Biochemist: The target is an HTH-like domain-containing protein from Bacillota.

Target sequence: MAEYELGMALREAYNNAKRNEIAMSVHLFGIEHGEEILANHYNIQEIARISGIGQSYGVEVSKGVKLSRFVELKKNQL

Starting nanobody: DVQLVESGGGLVQPGGSLRLSCAASESISRFFLMAWYRQGPGEQRELVAVILRSGSTNYADSVKGRFTISRDNAKNMVYLLMSNLRPEDTAVYYCNRGSSRPWGQGTQVTVSS

This is the structural model for those sequences.
């Protein structure tokens, strides 16, 4: 269930992004949810598959997840 | 840095209803999702309901049709309306933005005849 809901949220992050900000939106998603993904050992490629935005974006999610160990989103951003 | 405070739990008979509230210390409109989780005695925490930024929702099969998640962005509140409660719904309920931290103290729901 959690991978499914994360996949749906990823799809929204992709679909709502401006065309020149798609990768950034996917990175922000990965930063925001990275601790949850790591703590629960969720499969990033499965989250990307569920989202339907293209499996290559699993790499972009993974970049955000890796960054989440070092950064956090500013208040009132997104 | 986001503080989440759950409330509205209590003791209720089977078939009863409760509305849980989650007060956030900052704007919830920026989150990709908000969710309710629960943890029963001796059990792992499980996802119960999710509301996405768009307002789209999803539910665990065990609560589908009985629970409704909603939010009020102006008040920074997330709600869980629980109907037709069953003993197996007994748990501590937590709200979260889909991140491992922070978790609040939760609110206890006990369904007992």
């Amino acid at each position: 269930m959690a991978e499914y809901e994360l996949g749906m949220a990823l799809r929204e992050a992709y679909n709502n992004a401006k065309r020149n900000e798609i990768a950034m939106s996917v990175h922000l998603f990965g930063i925001e949810h990275g601790e949850e993904i790591l703590a629960n050992h969720y499969n990033i490629q499965e989250i990307a598959r569920i989202s339907g935005i293209g499996q290559s974006y699993g790499v972009e999610v993974s970049k955000g997840v890796k960054l989440s160990r070092f950064v956090e989103l500013k208040k009132n951003q997104l | 840095d986001v503080q989440l405070v759950e409330s509205g739990g209590g003791l209720v008979q089977p078939g009863g209803s409760l509305r849980l509230s989650c007060a956030a210390s900052e704007s919830i409109s920026r989150f990709f999702l908000m969710a309710w989780y629960r943890q029963g005695p001796g059990e792992q925490r499980e996802l119960v309901a999710v509301i996405l930024r768009s307002g789209s929702t999803n539910y665990a099969d065990s609560v589908k049709g009985r629970f409704t998640i909603s939010r009020d962005n102006a008040k920074n509140m997330v709600y869980l309306l629980m109907s037709n409660l069953r003993p197996e719904d007994t748990a501590v309920y937590y709200c979260n933005r889909g991140s491992s931290r922070p978790w609040g103290q939760g609110t206890q729901v006990t369904v007992s005849s």

Structural biologist: All structures and effects on binding here are computed, and none has been measured.

Biochemist: Numbering the nanobody sequentially, what does asparagine in place of Arg97, in CDR3, do?

Structural biologist: It makes a much poorer predicted binder. Arg97 forms a salt bridge with the target's Glu32, which the short, neutral asparagine only grazes. Reach and positive charge both seem useful here.

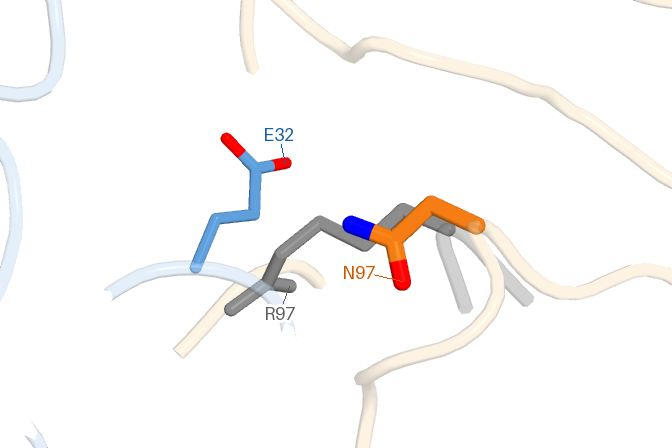
Asparagine in place of Arg97 near Glu32, with the old side chain gray, the new one orange and target residues blue. The close-ups each come from a single predicted structure, whose polar contacts are dashed; the description keeps to bonds found in a majority of the models.

Biochemist: And valine in place of Leu33, in CDR1?

Structural biologist: The modelled interaction gets far weaker. Leucine rests against the target's His33, and valine may be too short to do so, though the variant has no reliable pose to inspect.

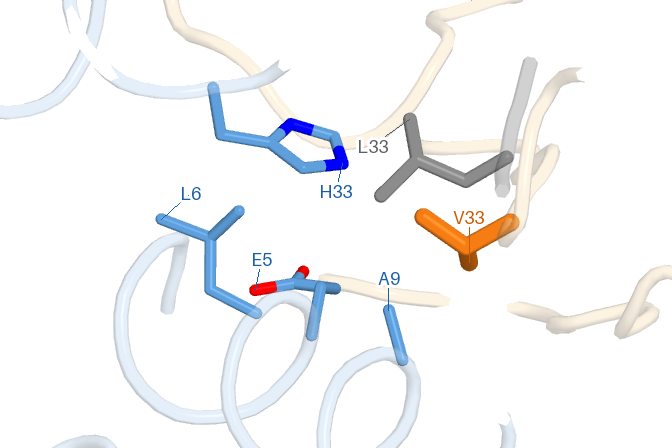
Valine in place of Leu33, with target Glu5, Leu6, Ala9 and His33.

Biochemist: What about tyrosine in place of Phe32, also in CDR1?

Structural biologist: That is computed to be strongly unfavorable. Phenylalanine nestles among the target's Ala13, Leu28, Phe29, Glu32 and Leu78. The variant cannot be placed confidently; perhaps this largely nonpolar pocket cannot accommodate a hydroxyl.

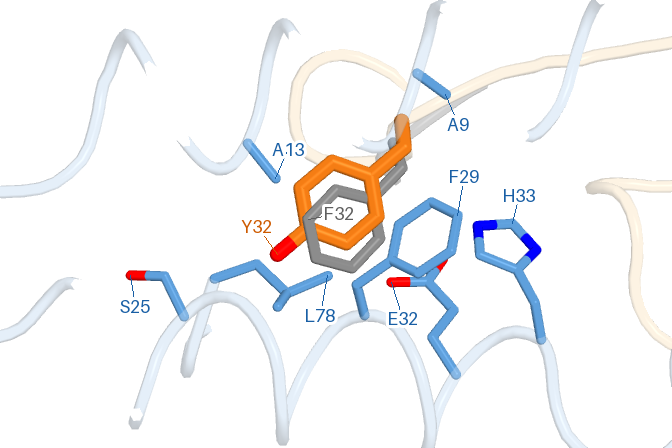
Tyrosine in place of Phe32, with target Ala13, Phe29, Glu32 and Leu78.

Biochemist: Suppose CDR2 takes arginine in place of Leu52, lysine in place of Ser54 and serine in place of Asn58?

Structural biologist: Binding is predicted to diminish sharply, and the pose becomes uncertain. In the baseline, Leu52 covers the target's Met8, Ala9 and Glu12, while Ser54 hydrogen-bonds to Glu12 and Asn58 to Glu5. Added positive charge might seem suited to this acidic helix, but could cost nonpolar packing. The replacements' effects cannot be separated.

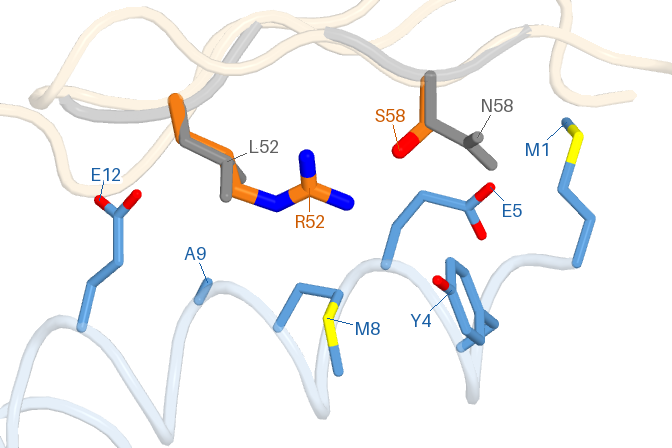
Arginine in place of Leu52 and serine in place of Asn58, overlaid on the earlier pose beside target Glu5, Met8 and Glu12.

Biochemist: How about asparagine in place of Leu52, glutamine in place of Arg53 and, in CDR3, arginine in place of Ser100?

Structural biologist: By the model, this variant is far less likely to bind. Arg53 hardly touches the target, but Leu52 supplies packing and Ser100 hydrogen-bonds to the target backbone at Glu35 and Glu36. Disturbing either could matter; no dependable pose emerges.

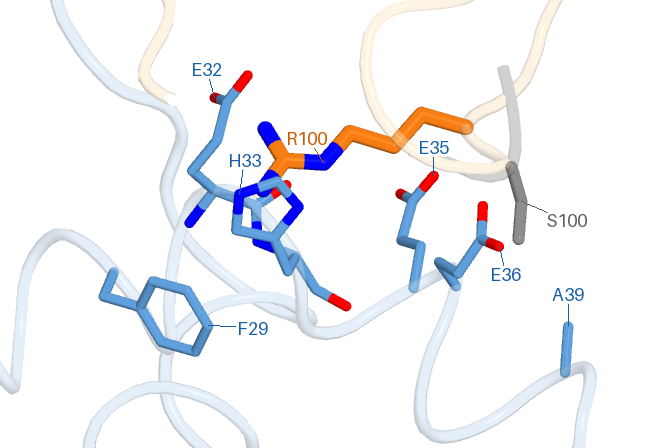
Arginine in place of Ser100, overlaid on the earlier pose beside target Glu35 and Glu36.

Biochemist: What follows from tyrosine in place of Asn58 alone?

Structural biologist: The modelled interaction gets weaker. The ring lies against the target's Tyr4 and Met8, but the hydrogen bond to Glu5 disappears, and binder Val50 loses Glu5 too. New contacts, including a salt bridge from binder Arg30 to target Glu32, apparently don't compensate.

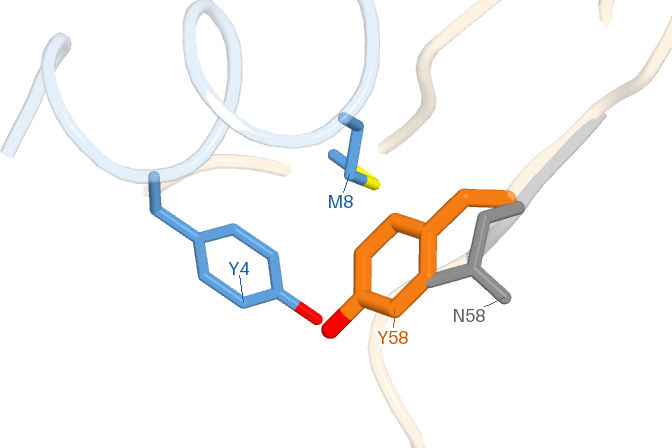
Tyrosine in place of Asn58 beside target Tyr4 and Met8, with the old binder overlaid on the new pose.

Biochemist: And proline in place of Ser99, in CDR3?

Structural biologist: This is a better predicted binder and becomes the baseline. Serine only skims the target's Glu32 and Glu36, whereas proline fits against Ala2, Glu5, Leu6, Glu36 and Tyr42. Its ring probably fills space and stiffens the loop. Other contacts shift: the binder's framework Tyr37 now hydrogen-bonds to target Glu5, while Asn58 loses that bond.

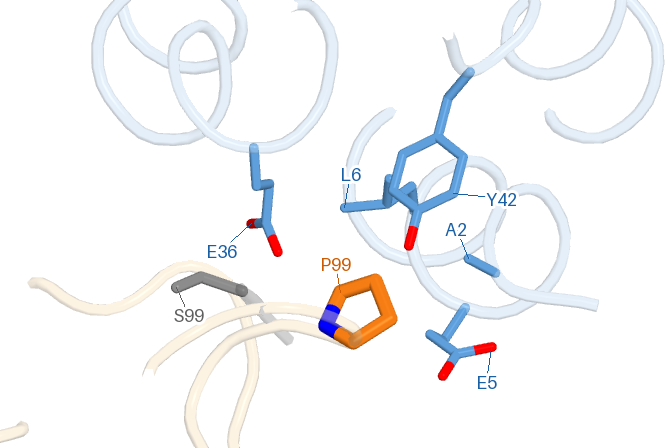
Proline in place of Ser99 among target Ala2, Leu6 and Tyr42, with the old binder overlaid on the new pose.

Biochemist: From there, what about histidine in place of Phe32, serine in place of Leu33 and asparagine in place of Pro99?

Structural biologist: Together they are computed to be highly unfavorable, leaving no trustworthy pose. Phe32's pocket, Leu33's current spot on target Glu5 and Ala9, and Pro99's niche are all offered more polar side chains. Lost hydrophobic packing is a plausible cause.

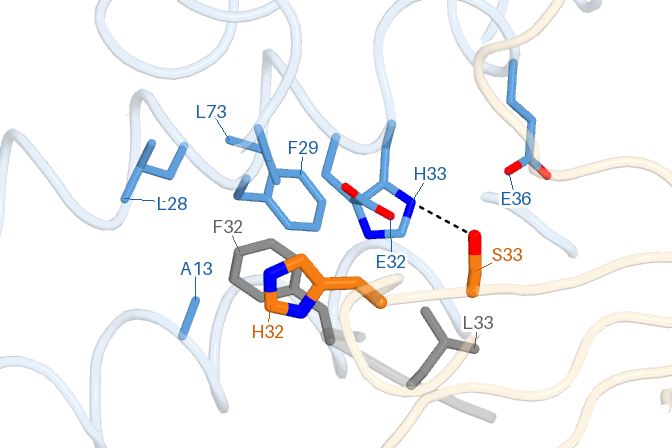
Histidine in place of Phe32 and serine in place of Leu33, with target Leu28, Phe29 and His33.

Biochemist: What does alanine in place of Val50, in CDR2, do?

Structural biologist: It is predicted to diminish binding. Valine presses against the target's Met8, which alanine scarcely reaches. Binder Leu52 also loses target Ala9, suggesting that valine's bulk helps seat its neighbors.

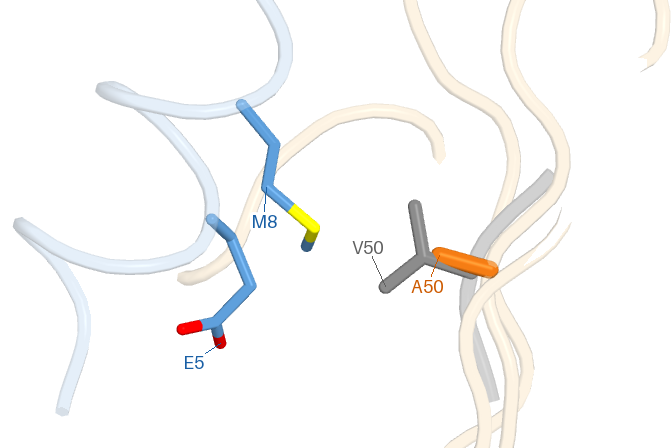
Alanine in place of Val50, with target Glu5 and Met8.

Biochemist: Consider alanine in place of Leu52, glycine in place of Ser54 and, in CDR3, glutamine in place of Arg101.

Structural biologist: The result is a far poorer predicted binder, with no convincing pose. It gives up leucine's bulk over target Met8, serine's hydroxyl at Glu12 and the charge for Arg101's salt bridge to Glu36. Any of these could contribute.

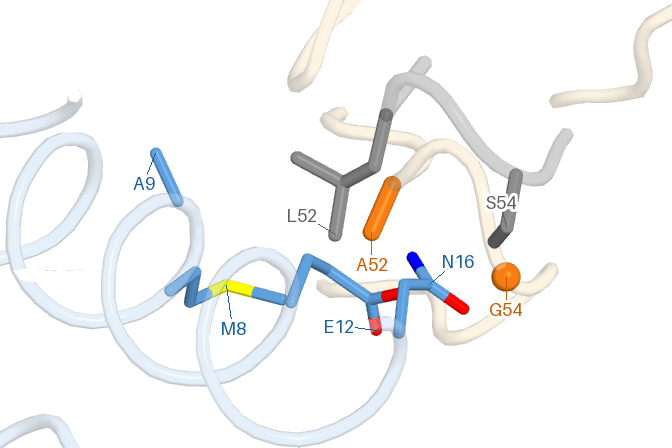
Alanine in place of Leu52 and glycine in place of Ser54, with target Met8, Ala9 and Glu12.

Biochemist: And glutamine in place of Arg30, in CDR1, with valine in place of Leu33 and phenylalanine in place of Leu52?

Structural biologist: The modelled interaction weakens greatly, and the pose is unresolved. Glutamine cannot keep Arg30's salt bridge to target Glu32, and phenylalanine may crowd the helix. Valine at 33 was already unfavorable alone, so this says little about the other replacements.

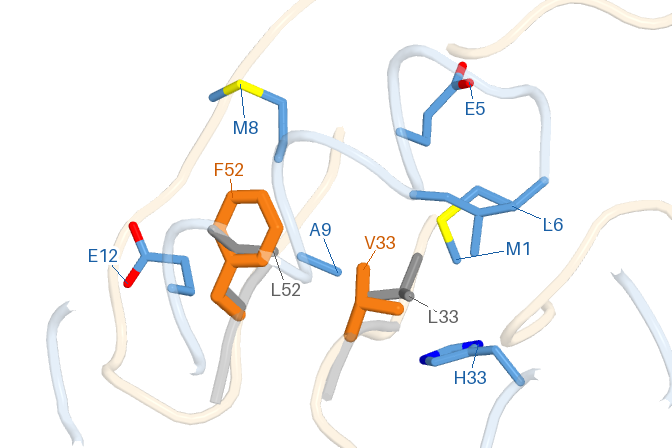
Phenylalanine in place of Leu52 and valine in place of Leu33, with target Met8, Ala9 and His33.

Biochemist: What of valine in place of Phe32, methionine in place of Ser54 and, in CDR3, aspartate in place of Gly98?

Structural biologist: The model makes this variant much less likely to bind and cannot settle its position. Valine may underfill the Phe32 pocket, methionine lacks serine's hydroxyl, and aspartate brings negative charge near target Glu36, which glycine just brushes.

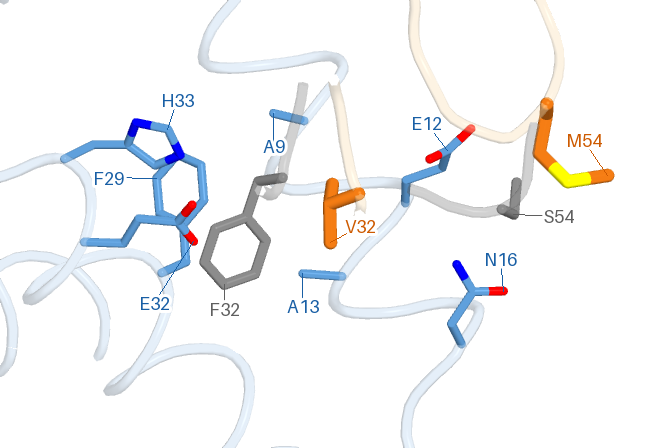
Valine in place of Phe32 and methionine in place of Ser54, with target Glu12, Ala13 and Phe29.

Biochemist: How does phenylalanine in place of Ser100 fare?

Structural biologist: It is computed to be very unfavorable. In this baseline, serine hydrogen-bonds to the target's Asn40 and Tyr42, and through its backbone to Glu36. Phenylalanine has no hydroxyl to offer, although without a credible pose that explanation is tentative.

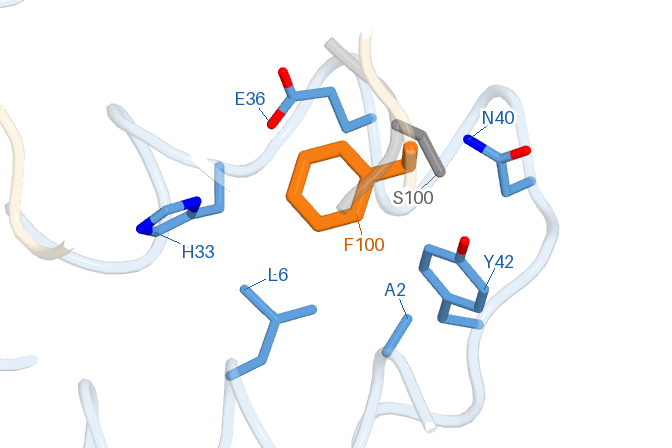
Phenylalanine in place of Ser100, with target Glu36, Asn40 and Tyr42.

Biochemist: What about glutamine in place of Ser29 and leucine in place of Arg30, in CDR1, plus tyrosine in place of Ser54?

Structural biologist: The combination is predicted to boost binding and becomes the baseline. Gln29 reaches the target's Leu78, which serine hardly touched. Leu30 trades the Glu32 salt bridge for packing along the target's tail, Asn76 to Leu78. Tyr54 loses serine's side-chain bond to Glu12 but keeps the backbone one and extends to Asn16. Binder Gly55 and Ser56 add backbone bonds to Glu12. The broader contact may explain the gain, but no single replacement can be credited.

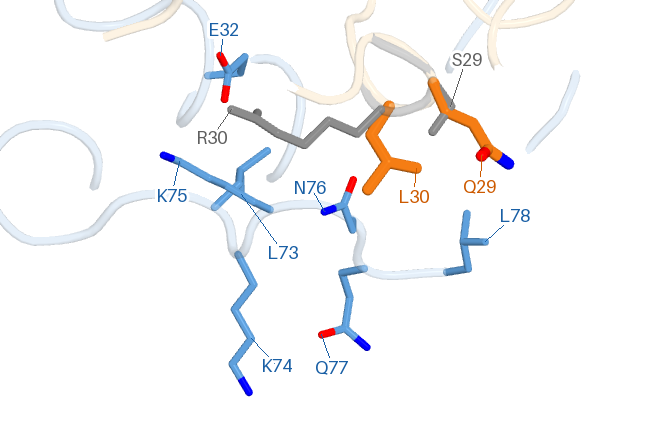
Leucine in place of Arg30 and glutamine in place of Ser29, with target Glu32, Asn76, Gln77 and Leu78.

Biochemist: On this baseline, what does phenylalanine in place of Ser100 do?

Structural biologist: The modelled interaction again gets much weaker. This time there is a pose: the ring touches the target's Ala2, Glu36, Asn40 and Tyr42, but serine's hydrogen bonds are gone. Packing seems a poor substitute for them.

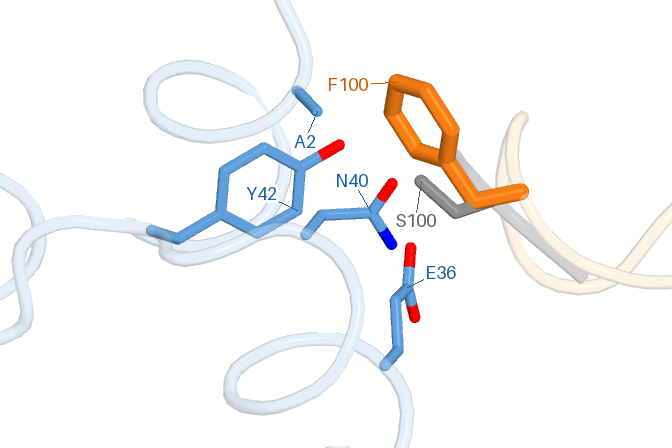
Phenylalanine in place of Ser100, with target Ala2, Glu36, Asn40 and Tyr42.

Biochemist: And arginine in place of Leu30, lysine in place of Arg53 and tyrosine in place of Pro99?

Structural biologist: That gives a poorer predicted binder. Arg30 regains target Glu32 but leaves Asn76 to Leu78, while Lys53 preserves a backbone bond to Glu12. Tyr99 gains a backbone bond to Tyr42 but keeps only Ala2 among proline's packing partners, and neighboring Ser100 loses its hydrogen bonds. A disturbed CDR3 may be partly responsible.

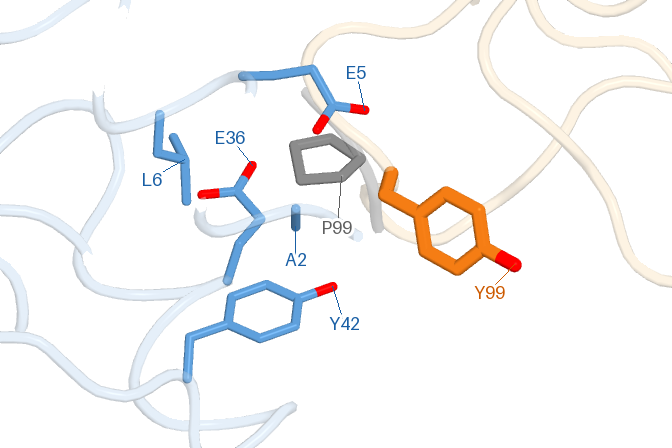
Tyrosine in place of Pro99, with target Ala2, Glu5, Leu6, Glu36 and Tyr42.

Biochemist: Which design comes out best overall?

Structural biologist: The one carrying Gln29, Leu30, Tyr54 and Pro99, a better predicted binder than the starting nanobody.

Its sequence: DVQLVESGGGLVQPGGSLRLSCAASESIQLFFLMAWYRQGPGEQRELVAVILRYGSTNYADSVKGRFTISRDNAKNMVYLLMSNLRPEDTAVYYCNRGPSRPWGQGTQVTVSS

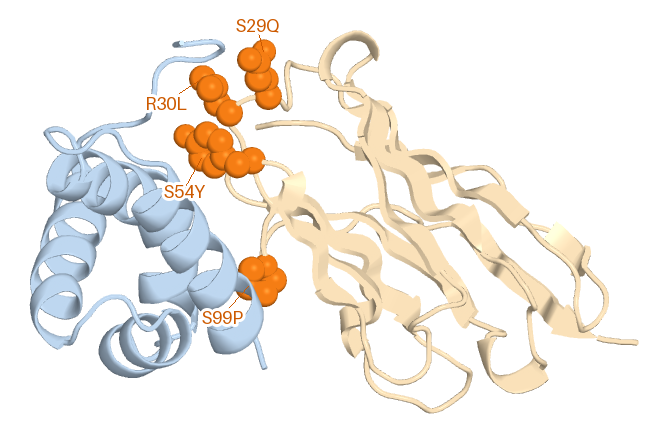
The final complex, with the target pale blue, the binder pale orange and side chains that differ from the start as orange spheres.

Biochemist: So what does this target want from a binder?

Structural biologist: The predictions favor closely fitted nonpolar side chains against its helices: Phe32 by target Leu28 and Phe29, Leu33 by Ala9 and His33, Val50 on Met8, and Pro99 between Leu6 and Tyr42. Leu52 looks worth keeping, though it never changes alone.

They also favor specific polar partners: Arg97 for target Glu32, Ser100 for Asn40 and Tyr42, and probably Arg101 for Glu36 and the CDR2 backbone for Glu12. Gln29 and Leu30 on the target's tail, with Tyr54 near Asn16, are supported only as a set.

They argue against shrinking binder positions 33 or 50, adding a hydroxyl at 32, using short, neutral asparagine at 97, or trading hydrogen bonds for aromatic bulk at 58 or 100.